The target is eL20, a protein of the archaeal large ribosomal subunit. Its binding site comprises a helix and the tail that follows it at the C-terminus.

Target sequence: MLSIYRVSGKFRMGEFIQKFSIEVIAENEDKAKEYTYSILGSKHKVKRYHIWIQDIQKISPDEAEDPRVAFKYKLLTEGQIVQ

Starting minibinder: NPGEGGEEGQRLTAAVLLEALEKNLPTSPASIERSAARILRAMRGMSASVARELSDRALAIFRRTVPEDMVEVIREVFELLIRQQ

The predicted pose of the binder on its target:
């Protein structure tokens, strides 16, 4: 069963620590963490050991702030697709 | 493979869906979702070859009225389905 997770924390970018908050679609909390590391690593060119997840919360599709995440979730669940 | 309805029948189904999509170009988020979901459901019953053809043509039509970032989401979901078949 897929759920939407809101994942927040910090990552190091050079000398500075940056905050992040993203929404990911995942089967469980562990997968949500894996996807978060992958997304941030790709987007910001940061290594996993420089990403600190501080909060992870399962949210309803109606609470999603990223409209692309909400839209993708609806398509995946209506198609019974496993990521 | 009789379960797949023969590719000729599948292409006819795809043509009907593409015609319907072109006649009623979706512009609202709700209509975009409904149109994409309808195509997605039909693809489950198709061979990979026919599904890829339907996907490519549907995406070209979506690009007329759908923002590119949403078209990319639709493309990603279509690709996931095709690969799992």
């Amino acid at each position: 069963m897929l759920s939407i997770y809101r994942v927040s924390g910090k990552f190091r970018m050079g000398e500075f620590i940056q905050k992040f908050s993203i929404e990911v679609i995942a089967e469980n909390e562990d997968k949500a963490k894996e996807y978060t590391y992958s997304i941030l690593g790709s987007k910001h060119k940061v290594k996993r050991y420089h990403i600190w997840i501080q909060d992870i919360q399962k949210i309803s599709p109606d609470e999603a702030e990223d409209p692309r995440v909400a839209f993708k979730y609806k398509l995946l669940t209506e198609g019974q697709i496993v990521q | 493979n009789p379960g797949e309805g023969g590719e000729e029948g599948q292409r006819l189904t795809a043509a009907v869906l593409l015609e319907a999509l072109e006649k009623n170009l979706p512009t609202s988020p709700a209509s975009i979702e409904r149109s994409a979901a309808r195509i997605l459901r039909a693809m489950r019953g198709m061979s990979a070859s026919v599904a890829r053809e339907l996907s490519d043509r549907a995406l070209a039509i979506f690009r007329r009225t759908v923002p590119e970032d949403m078209v990319e989401v639709i493309r990603e979901v279509f690709e996931l389905l095709i690969r799992q078949q």

The binder's second and fourth helices face target Phe71, Leu75, Leu76 and Ile81, which are flanked by charged residues. All structures and binding outcomes here are computational judgments of a modelled interface, not measurements. Each mutant alters the binder and is compared with the parent sequence, the best design so far.

Problem: What does A37G + R44T + L81E do?

Solution: It is inferior by the score. Binder Arg44's hydrogen bond to the target Gly79 backbone disappears, as does binder Leu81's faint contact with target Ile81. Gly37 may also loosen the binder's helix, but no single cause is isolated.

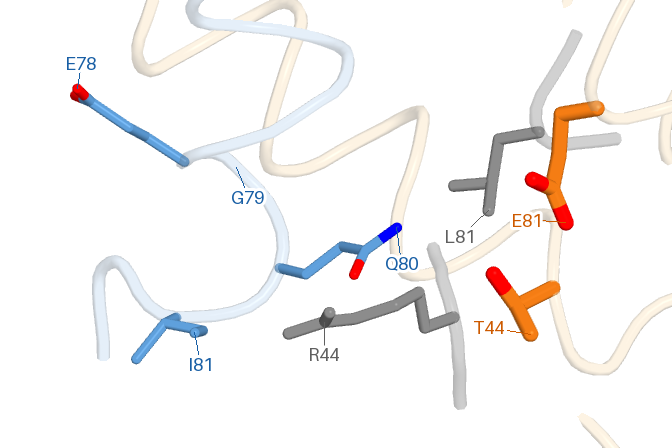
R44T + L81E near target Gly79 and Ile81, with old side chains gray, new ones orange and target residues blue. The close-ups each come from a single predicted structure, whose polar contacts are dashed; the text counts only contacts that most of the models share.

Problem: How does A30E + M70I + I74M fare?

Solution: It is a predicted gain and becomes the parent sequence. Binder Ile70 keeps methionine's contact with target Phe71 and adds Arg68, perhaps fitting more snugly. Binder Met74 still meets that ring, while Glu30 has no lasting target contact. The credit belongs to the set.

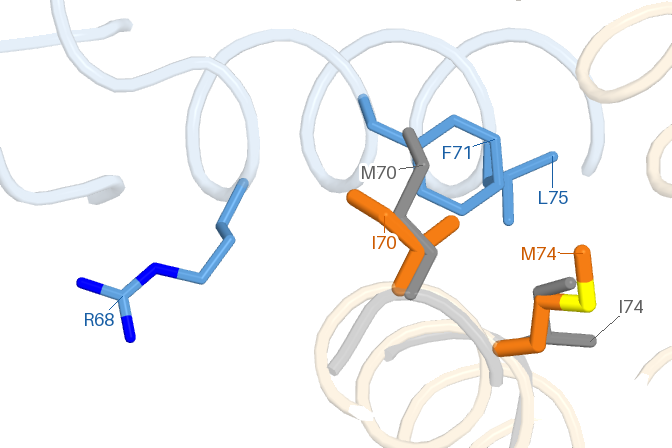
I74M + M70I beside target Arg68, Phe71 and Leu75.

Problem: What follows from A36E + L40F?

Solution: A large predicted loss, with no reliable binding arrangement. Binder Ala36 and Leu40 both rested against target Leu75, so added charge and bulk plausibly disrupt this hydrophobic patch.

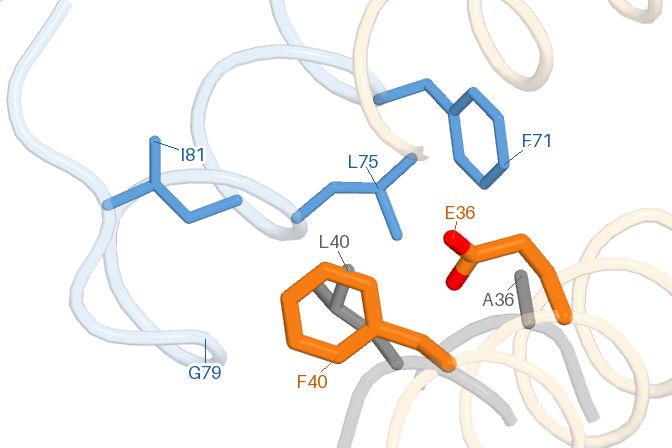
L40F + A36E near target Leu75 and Ile81.

Problem: How does R44K + V73F + L80M compare?

Solution: It is far inferior by the score, and its placement is uncertain. Binder Val73 nestled against target Arg68, Phe71 and Lys72, where a ring may not fit. The other mutations could also disturb the binder's hold on target Gly79 and Ile81.

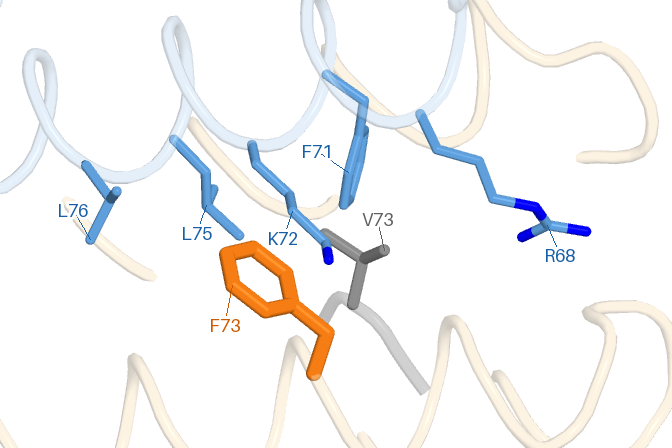
V73F beside target Arg68, Phe71 and Lys72.

Problem: What is the effect of E33M + V77T?

Solution: The predicted loss is large. Binder Met33 cannot keep glutamate's salt bridge to target Lys74. Binder Thr77 still meets target Leu75 and Leu76, but brings a hydroxyl to a greasy surface. Contacts with the target's tail also disappear.

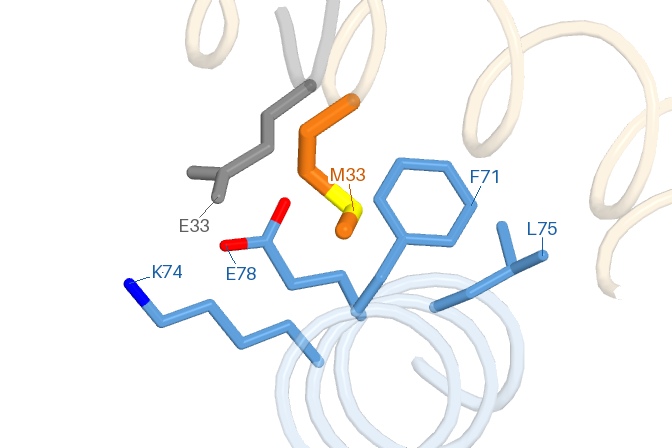
E33M near target Phe71 and Lys74.

Problem: Where does L40Y + I70E + L81V stand?

Solution: It is far inferior by the score, with no dependable docking. Binder Leu40 and Leu81 both met target Ile81, and binder Ile70 lay against target Phe71. Reshaping the first patch while charging the second may undermine both.

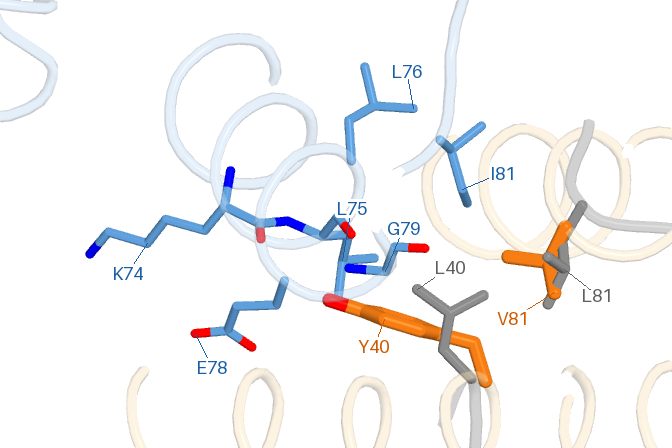
L40Y + L81V, overlaid on the earlier design's pose, near target Leu75 and Ile81.

Problem: What does A36S + A37V change?

Solution: It is superior by the score, and both mutations carry forward. Binder Val37 sits against target Glu78, which alanine only grazed, while binder Ser36 touches target Leu75 more lightly than before. Valine's extra reach is a plausible, though unisolated, explanation.

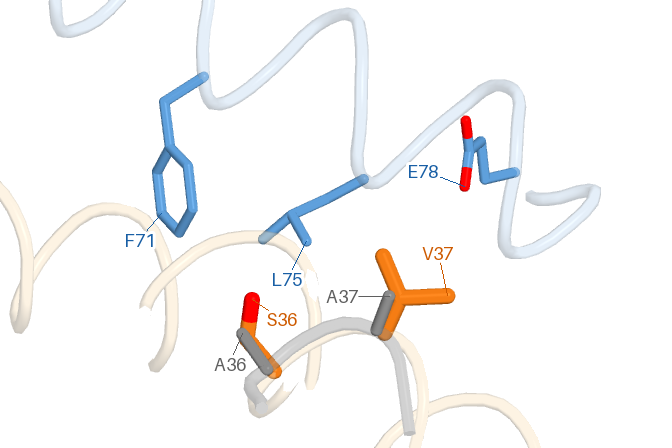
A36S + A37V beside target Phe71, Leu75 and Glu78.

Problem: What happens with L25P?

Solution: Predicted binding is essentially unchanged, and the parent sequence stays. Neither side chain at this binder loop position makes lasting contact with the target.

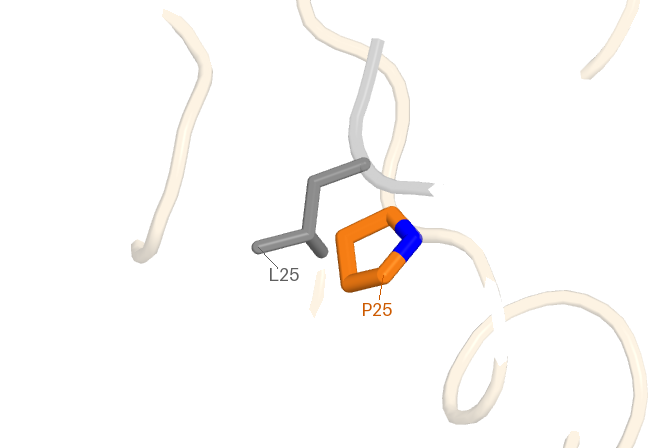
L25P, with no target residue near enough to draw.

Problem: How does D69R + M74Y + E76W perform?

Solution: It is a large predicted loss, leaving no trustworthy arrangement. Binder Arg69 would bring like charge toward target Arg68, and binder Trp76 cannot form glutamate's salt bridge with target Lys72. Binder Tyr74 may also crowd target Phe71.

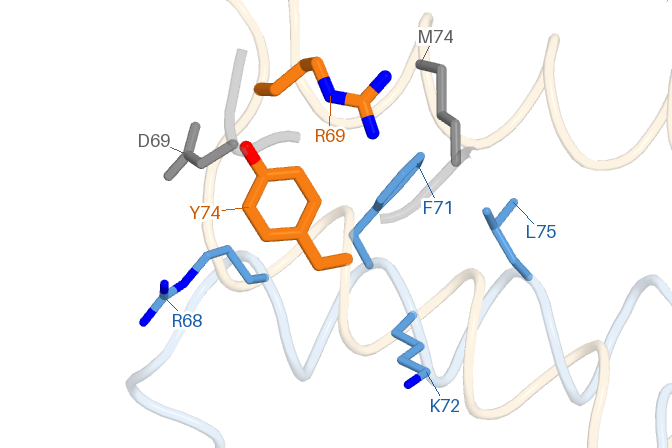
M74Y + D69R, overlaid on the earlier design's pose, near target Arg68 and Phe71.

Problem: What comes of R44S + V73T?

Solution: The mutant is inferior by the score. Binder Ser44 is too short to keep arginine's hydrogen bonds to the backbone of target Gly79 and Gln80. Binder Thr73, more polar than valine, loses target Arg68. Either change could be responsible.

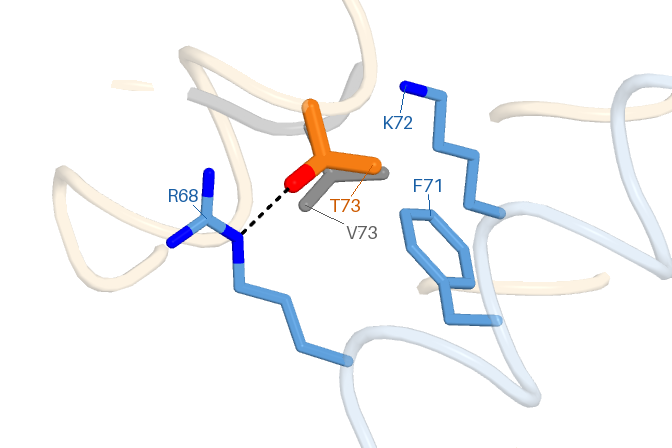
V73T beside target Arg68, Phe71 and Lys72.

Problem: What does R44K + E76M + V77S yield?

Solution: A large predicted loss, without a credible docking. Binder Met76 gives up the charge that paired with target Lys72, and binder Ser77 offers less hydrophobic surface to target Leu75 and Leu76. Binder Lys44 may not reproduce arginine's backbone bonds.

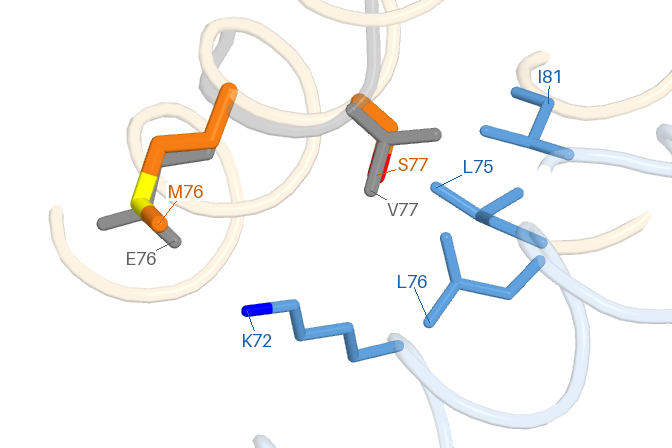
V77S + E76M, overlaid on the earlier design's pose, near target Lys72, Leu75 and Leu76.

Problem: How does L80V + L81E rank?

Solution: It is inferior by the score. Both binder leucines reached target Ile81, Leu80 only lightly, and neither replacement does. Binder Leu40 and Gln84 also lose contacts with the target's tail, suggesting a looser hold there.

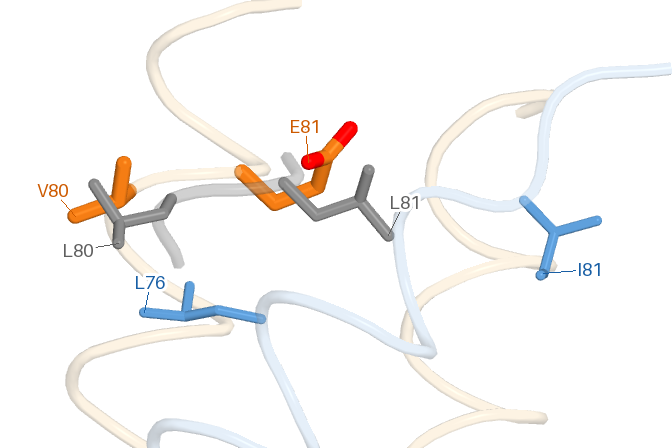
L80V + L81E near target Leu76 and Ile81.

Problem: What does L40F do alone?

Solution: It gives a predicted loss. Binder Phe40 retains target Leu75 and Gly79 but loses Ile81, so a flat ring seems to fit less well than leucine. The steeper fall with A36E + L40F hints that Glu36 added harm, although the parent sequence differed.

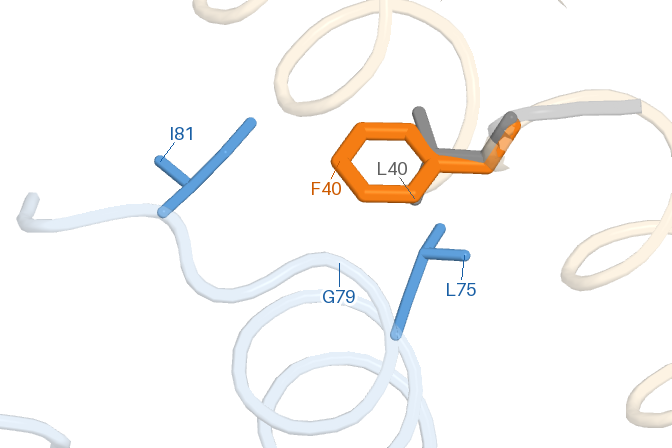
L40F beside target Leu75, Gly79 and Ile81.

Problem: What is the result of L81A?

Solution: It is superior by the score and joins the parent sequence. Binder Ala81 only brushes target Ile81, and binder Leu40 and Arg44 lose target Gly79. However, binder Ser36 settles against target Leu75 and binder Gln84 against target Val82. Trimming the side chain may let the surfaces reseat.

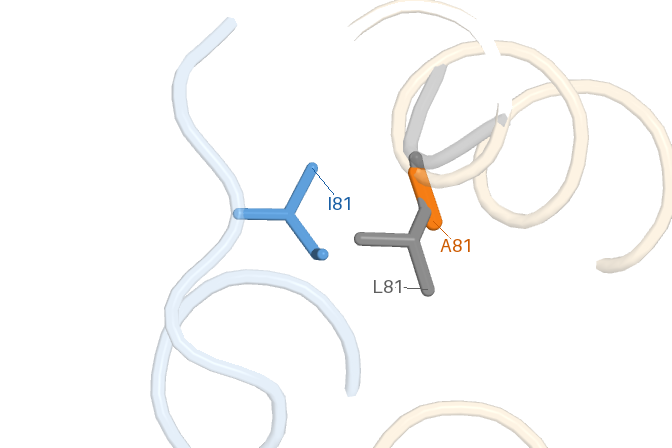
L81A beside target Ile81.

Problem: How does R34E + L40I fare?

Solution: It is level by the score and is not kept. Binder position 34 stays out of steady contact. Binder Ile40 preserves target Leu75 and Ile81 and adds Gly79, suggesting that another branched aliphatic side chain suits this spot.

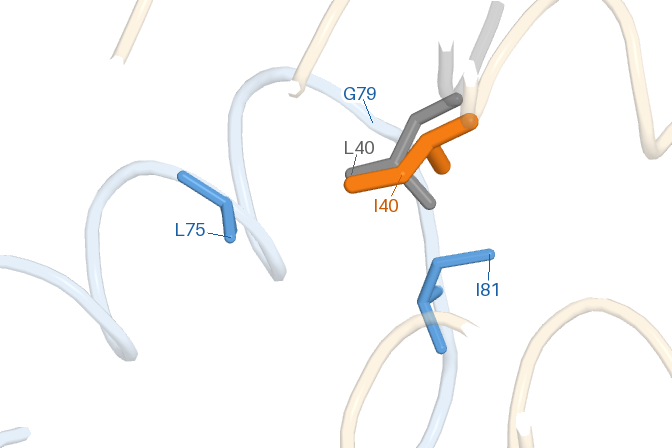
L40I beside target Leu75, Gly79 and Ile81.

Problem: What follows from E33G + A48P?

Solution: There is no clear predicted change, so the parent sequence stands. Binder Gly33 only skims target Phe71 and Lys74, and binder position 48 has no steady contact either way. Glu33 thus seems dispensable, which casts suspicion on V77T in E33M + V77T without clearing methionine.

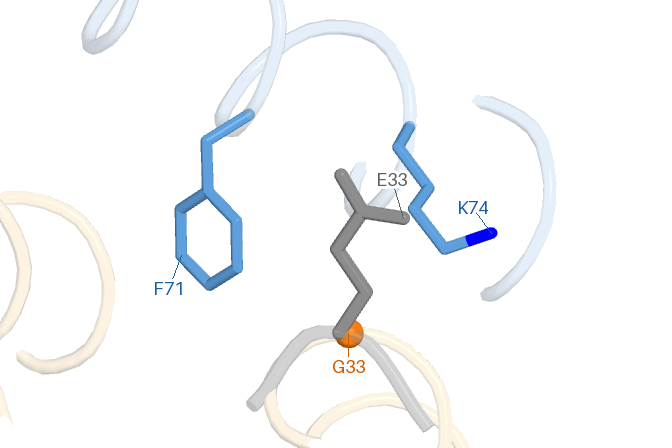
E33G near target Phe71 and Lys74.

Problem: What does A81G do?

Solution: The score is about even, and alanine stays. Binder Gly81 grazes target Ile81 just as alanine does, while binder Leu40 regains target Gly79. This position appears to need little side chain.

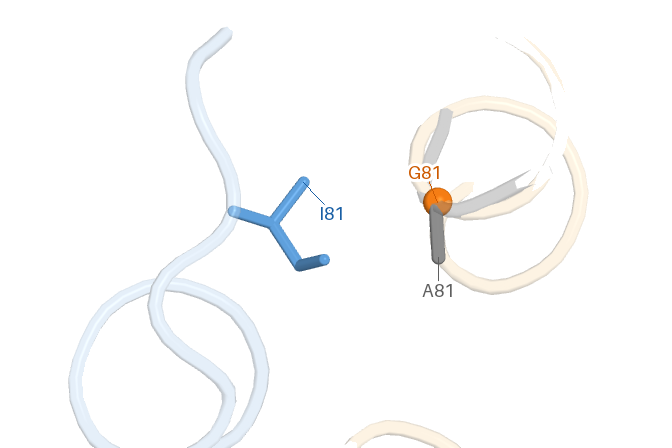
A81G beside target Ile81.

The best design carries A30E + A36S + A37V + M70I + I74M + L81A. It is far superior to the start by the score, and its interface is confidently predicted.

Final sequence: NPGEGGEEGQRLTAAVLLEALEKNLPTSPESIERSSVRILRAMRGMSASVARELSDRALAIFRRTVPEDIVEVMREVFELAIRQQ

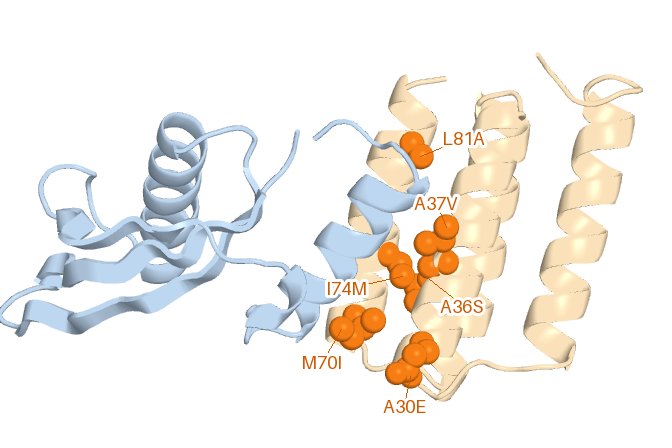
The final complex, with the target pale blue, the binder pale orange and side chains that differ from the start as orange spheres.

The predictions favor moderately sized hydrophobic side chains at the center. Binder Ile32, Ile70, Val73 and Met74 surround target Phe71, and binder Val77 covers target Leu75 and Leu76. Binder Leu40, or isoleucine there, spans target Leu75 and Ile81, with binder Leu80 also meeting the latter. Small residues suit binder positions 36 and 81, and binder Val37 reaches target Glu78.

At the rim, the favored design places binder Asp69 by target Arg68 and pairs binder Glu76 with target Lys72. Binder Arg41, Arg44 and Gln84 hydrogen-bond to the target's backbone, though none of these rim residues is tested alone.

The clearest thing to avoid is phenylalanine at binder position 40. Evidence from combined mutations also argues against new aromatic rings at binder positions 73, 74 and 76, glutamate at 36, 70 or 81, hydroxyl side chains at 73 or 77, and replacing Arg44.